# Reshaping a minibinder for Anti-silencing function protein 1

Our target was Anti-silencing function protein 1.

Target sequence: MAKVNLCHVEIKENPSLFLDPLEFEISFECSEELSEDLEFKIIYVGSAECCDYDQVLDSVLVGPVPIGRHMFLFKANPPDPCKVLDQDLIGVTVILLTGSYRDREFVRVGYYVNNDYVDPEMKENPPAKPVIEKLQRNILVSEPRVTKFHIKWDD

Starting minibinder: GAALSAAEREAEERRRELLERLERRFEELVGPAGMLALIFMPESEMFRRIIEHFEEDMEAAETPEEADLVMQFVVLVHKKLQAEKRRLERQ

Structure prediction before any mutation:
Amino acid sequence: MAKVNLCHVEIKENPSLFLDPLEFEISFECSEELSEDLEFKIIYVGSAECCDYDQVLDSVLVGPVPIGRHMFLFKANPPDPCKVLDQDLIGVTVILLTGSYRDREFVRVGYYVNNDYVDPEMKENPPAKPVIEKLQRNILVSEPRVTKFHIKWDD
Amino acid sequence: GAALSAAEREAEERRRELLERLERRFEELVGPAGMLALIFMPESEMFRRIIEHFEEDMEAAETPEEADLVMQFVVLVHKKLQAEKRRLERQ
Repeated sequence: MAKVNLCHVEIKENPSLFLDPLEFEISFECSEELSEDLEFKIIYVGSAECCDYDQVLDSVLVGPVPIGRHMFLFKANPPDPCKVLDQDLIGVTVILLTGSYRDREFVRVGYYVNNDYVDPEMKENPPAKPVIEKLQRNILVSEPRVTKFHIKWDD
Repeated sequence: GAALSAAEREAEERRRELLERLERRFEELVGPAGMLALIFMPESEMFRRIIEHFEEDMEAAETPEEADLVMQFVVLVHKKLQAEKRRLERQ
């Protein structure tokens, strides 16, 4: 039986600049007191073709976790554009929010994200070398993909 | 390569089978006239149609790795259709 159920994720300040922090407001319900912390991670998928370009943007430990409903703000660094191939910076990719307990992932929320210029001229005629400071990051918040996994909550 | 455990071999086989299924599902999406219909849609509508087509595959994912693979495949399909659109516009 799951001890933690994710209730809601609200993404703050979206769309934003590519280099702005990500801000996720996470709400969950805990049905039994946990003896260890929950761990939440935000992961940016730098290339759909190769997982070597995945970036863990930040990780946070939440605890102690009493019974009840909880909410916290998870603010993470933006992806490092130097670790993404130029060909993969503009366009659609994925951001993941994961929740785990004792290194066992119990929930994963996937979002498609589109990175593109706001300036119509740059959208139509993009520079050969991406101008990172002018990229907008638009997380497609109406299309989350939530997957729940059964884990052992006790030892 | 390196020797794989039985569990690793089963995981690699499931991954390969999922990729083969996703390729067949892609062919269903872009069948004889499907590619052209998709690329002449507005960009947001085209992407929505791709996502909807693969929703069944997303719901069938049983592990984080499978869920990742489906989402990554959707991204790759979108890139492929965008590239095809550009190729046709050059003609």

Every structure and binding effect you will meet here was computed rather than observed.

## L76V

We began on binder helix 4 with L76V, shortening a leucine that rested against the target's A48 and E49. Under this substitution, predicted affinity stayed about level, so the starting design stood. Valine kept E49 but let go of A48, suggesting that the extra reach added little.

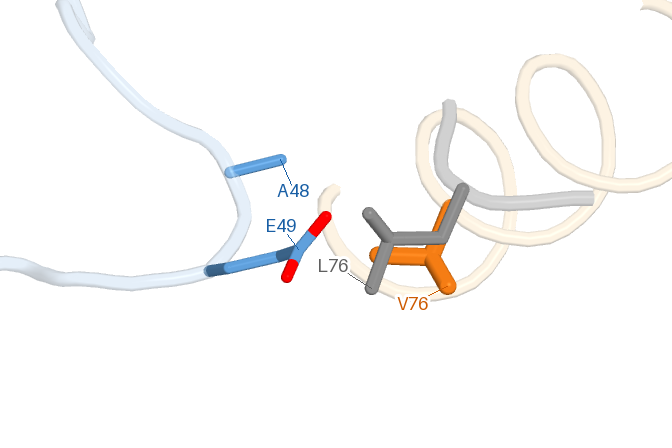
L76V beside target A48 and E49, with the old side chain in gray, the new one in orange and target residues in blue. Here and below, any dashes link polar atoms that lie close in one sampled model; some don't hold up in repeat predictions, and the text doesn't count them.

## L76F

L76F offered the same target pair, A48 and E49, an aromatic ring. With it in place, the binder was predicted to bind worse, and we kept leucine. Phenylalanine only grazed E49, so perhaps a rigid ring fitted this spot less well than a branched aliphatic chain.

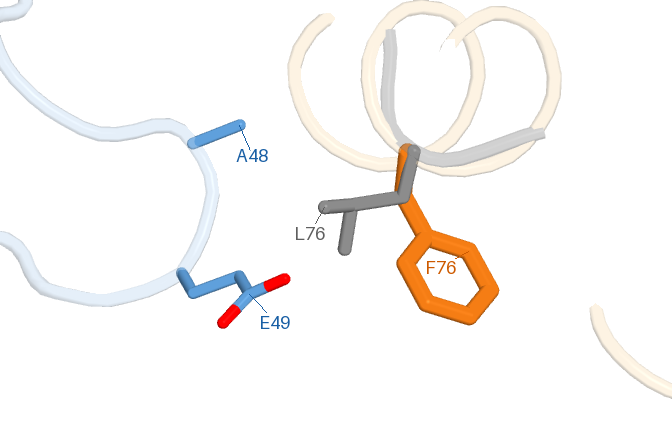
L76F with target A48 and E49.

## V75Q

Next came V75Q, at a helix 4 valine nestled among the target's A48, V92, T93 and Y112. The computed hold became far looser, and valine stayed. The variant could not be placed reliably on the target, so we had no new contacts to read. A longer, polar side chain probably suited this snug, largely nonpolar site poorly.

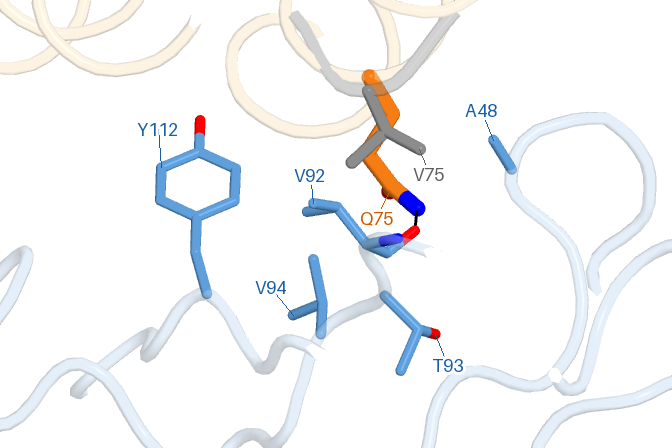
V75Q with target A48, V92, T93, V94 and Y112.

## S44P

On helix 3, S44P replaced a serine that had no lasting contact with the target. Modelled affinity hardly moved, and the substitution was set aside. Proline did not engage the target either, and its backbone constraint was apparently tolerated.

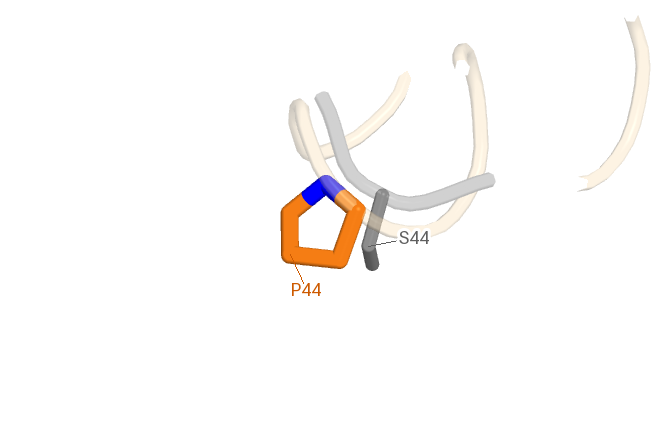
S44P, with no target residue near enough to draw.

## F47V

F47V took away a helix 3 ring that lay against the target's V92, Y112 and L140. With valine in place, the binder was expected to bind worse, so phenylalanine remained. Valine reached only V92, and elsewhere the binder's V75 lost its packing against target Y112. That indirect loss may have mattered, as may valine's modest taste for helices.

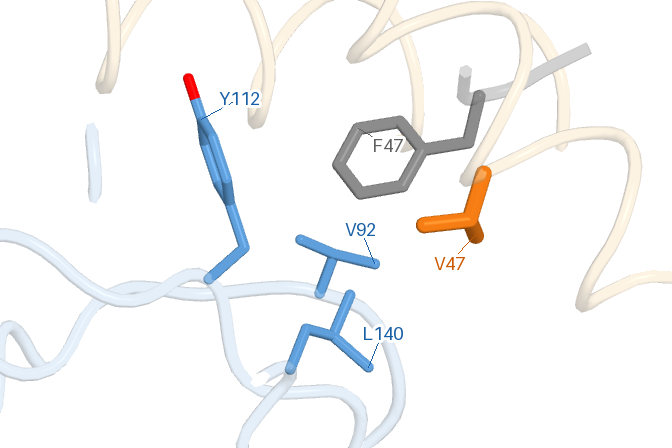
F47V with target V92, Y112 and L140.

## I51Y

One turn along, I51Y replaced an isoleucine that leaned on the target's Y112. The predicted effect was a looser hold, and we retained isoleucine. Yet tyrosine still touched Y112 and also reached target E143 and R145, so the contacts alone did not explain the result. Its bulk may have been awkward to accommodate.

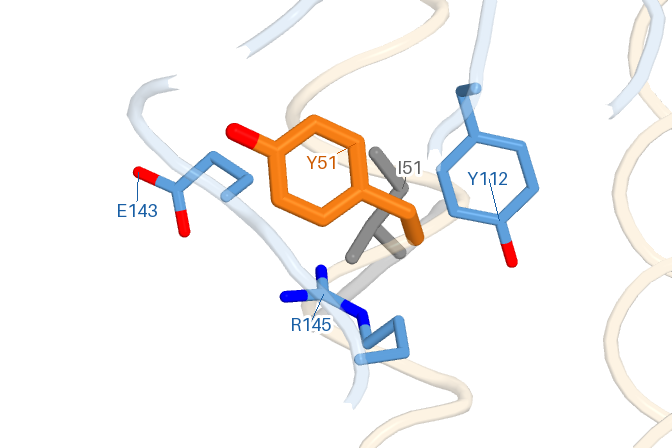
I51Y with target Y112, E143 and R145.

## K79Q

Back on helix 4, K79Q neutralized a lysine that formed a salt bridge with the target's D88. Under this substitution, computed affinity was essentially unchanged, and lysine stayed. Glutamine merely brushed target D88 and V92. The bridge seemed to be worth little, as often happens when water competes for the charges.

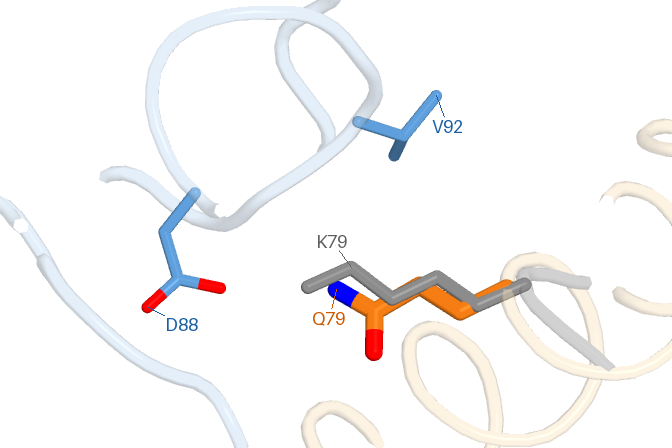
K79Q with target D88 and V92.

## T63W

The next step, T63W, enlarged a binder loop residue that lightly touched the target's F149. With tryptophan there, the binder was predicted to bind much the same, so we kept threonine. The big ring also just skimmed F149, apparently finding no useful aromatic packing.

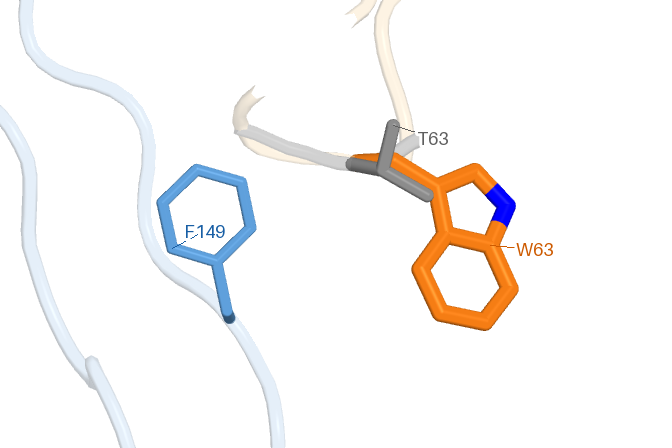
T63W with target F149.

## M71V

M71V shortened a helix 4 methionine that lay across the target's V94, G110, Y111, Y112 and R145. The modelled hold was far looser, and the substitution was dropped. No trustworthy bound arrangement emerged. Glycine has no side chain, so target G110 probably left a hollow that flexible methionine could fill and short, branched valine could not.

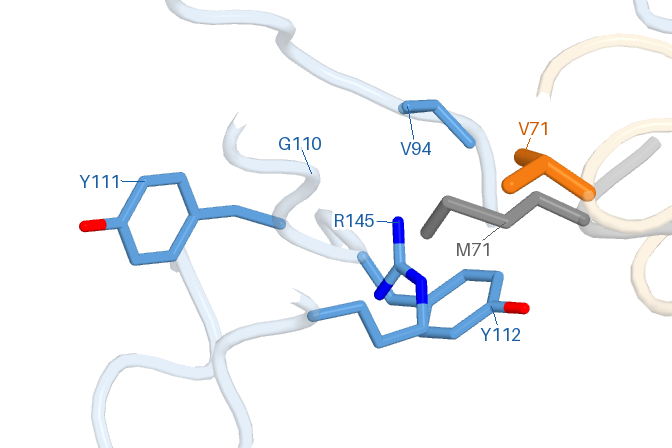
M71V with target V94, G110, Y111, Y112 and R145.

## E62I

In the binder's loop, E62I replaced a glutamate in glancing contact with target F149. Expected affinity stayed about where it was, and so did our design. Isoleucine met F149 just as faintly, presumably sitting too far out for its hydrophobicity to count.

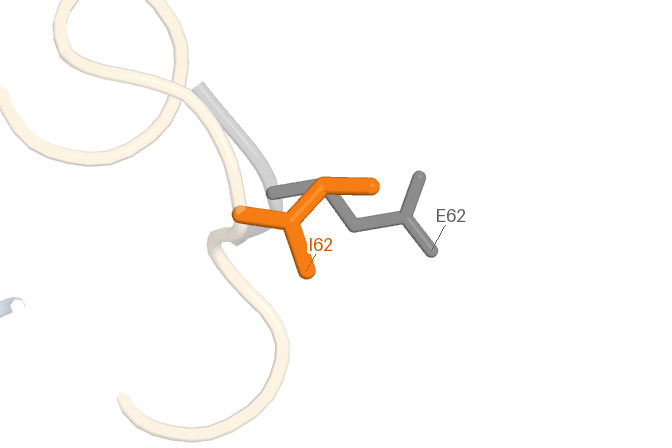
E62I, with no target residue close enough to show.

## D68A

D68A removed a helix 4 aspartate that made a salt bridge to the target's R108. With alanine in place, predicted binding was about the same, and aspartate stayed. Alanine scarcely reached R108, so this charge pair also looked dispensable.

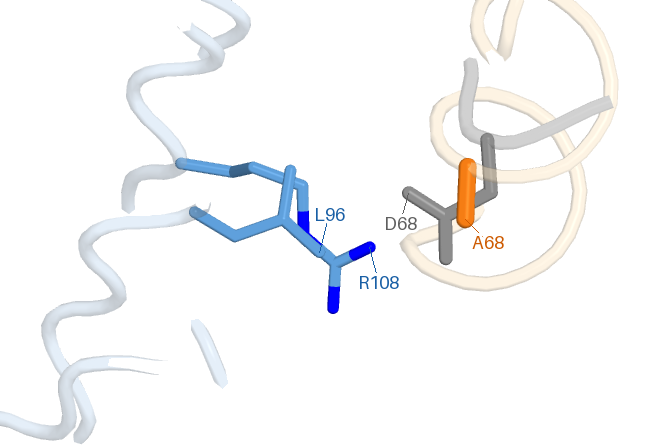
D68A with target L96 and R108.

## D68P

D68P traded that same bridge to target R108 for a proline. The computed hold was neither clearly tighter nor looser, leaving the starting sequence as the best design so far. Proline settled against target L96 and R108, while the binder's Q72 picked up target V45. New packing may have offset proline's usual cost in a helix, or the position may simply have been forgiving.

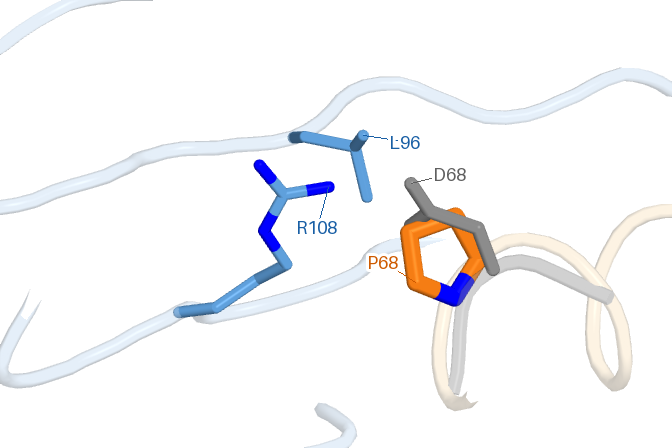
D68P with target L96 and R108.

## F47L

F47L returned to the binder phenylalanine that touched target V92, Y112 and L140. Under this substitution, predicted affinity moved upward, and we carried it forward as the best design so far.

Now, leucine touched only V92, just as valine had, so direct contacts did not explain their opposite outcomes. This time, however, the binder's V75 kept its packing on target Y112. Leucine is longer than valine and more comfortable in a helix, and it may have let the interface settle better than either valine or the stiff ring did.

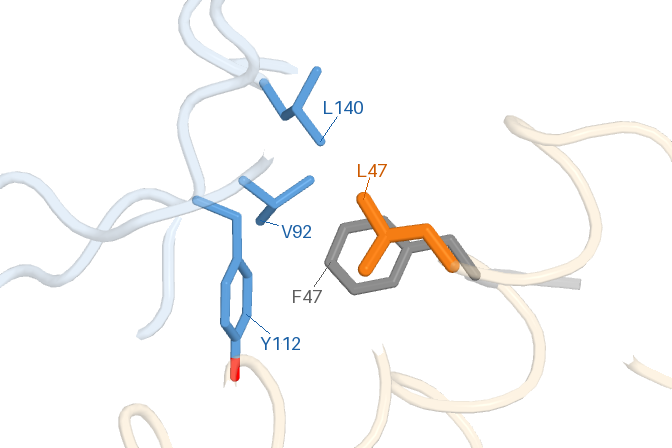
F47L with target V92, Y112 and L140.

## Q72R

On that new background, Q72R replaced a helix 4 glutamine that rested on the target's A48. With arginine in place, the binder was predicted to bind better, and the best design so far now carried F47L and Q72R.

Arginine lay along target V45, A48 and C51, gave a hydrogen bond to the backbone of S47, and formed a salt bridge with D54. Elsewhere, the binder's A67 came to rest on target T147. The likely advantage was a side chain long enough to pack while delivering its positive tip to an acid and a backbone acceptor.

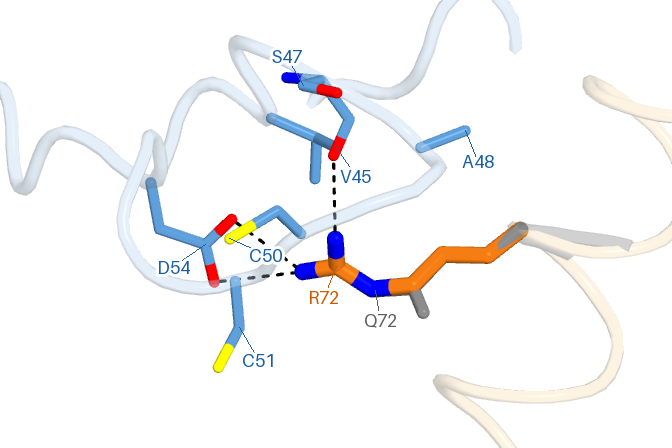
Q72R with target V45, S47, A48, C50, C51 and D54.

## M58H

M58H altered a helix 3 methionine that sat against the target's R145. Compared with the best design so far, the modelled hold was much the same, and methionine stayed. Histidine preserved the R145 contact and added a hydrogen bond to target T147. That bond may only have repaid the cost of stripping water from a polar ring.

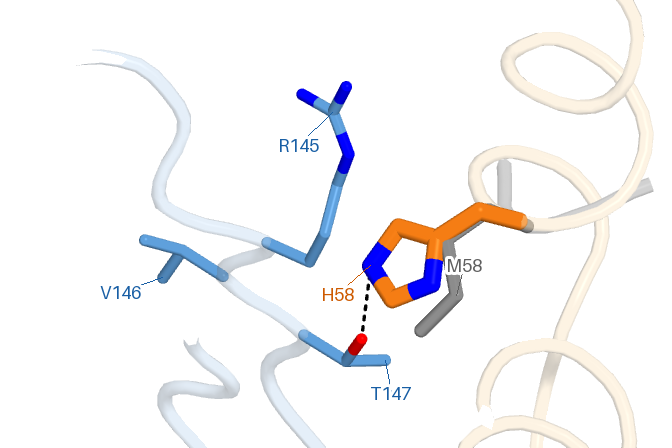
M58H with target R145, V146 and T147.

## R25K

Over on helix 1, R25K exchanged an arginine that made no persistent target contact. Computed affinity did not move appreciably, and we kept arginine. Lysine likewise had no steady partner on the target. The binder's E43 came near the target's similarly charged D116, with no evident penalty.

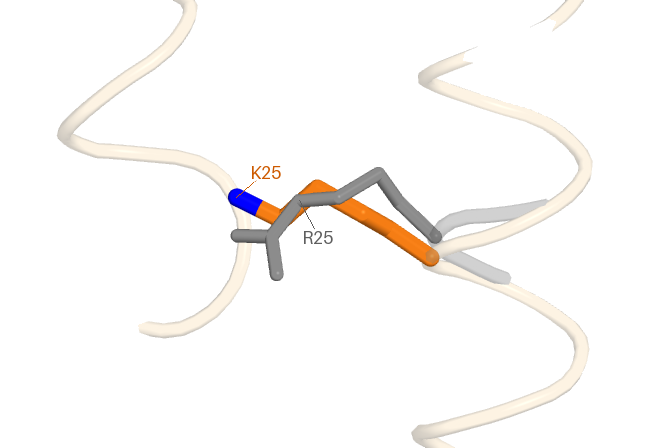
R25K, with no target residue within drawing range.

## F47L and Q72R together

The overall best design combined F47L and Q72R. It was predicted to bind far better than the start, and its interface was modelled with confidence.

Final sequence: GAALSAAEREAEERRRELLERLERRFEELVGPAGMLALIFMPESEMLRRIIEHFEEDMEAAETPEEADLVMRFVVLVHKKLQAEKRRLERQ

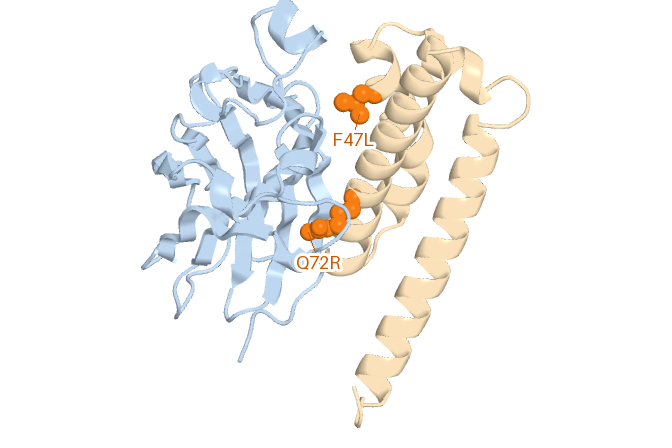
The whole final complex, with the target in pale blue, the binder in pale orange and the side chains from F47L and Q72R as orange spheres.

So what did this target want? The predictions favored a nonpolar core on binder helix 4: a long, flexible M71 over target V94, G110 and Y112, and a compact V75 among target A48, V92 and Y112. Beside them, they favored arginine at binder position 72, reaching target D54 and the S47 backbone. Around that core they preferred aliphatic binder residues, with leucine at 47, isoleucine at 51, and leucine or valine at 76.

Above all, the predictions argued against a short valine at 71 or a polar glutamine at 75, and less strongly against valine at 47, tyrosine at 51 or phenylalanine at 76. They were largely indifferent to the salt bridges from the binder's D68 and K79, and to the substitutions tried at 25, 44, 58, 62 and 63. Extra contacts alone were no guarantee, and the predictions seemed to favor side chains whose length, shape and charge matched their own patch of the target.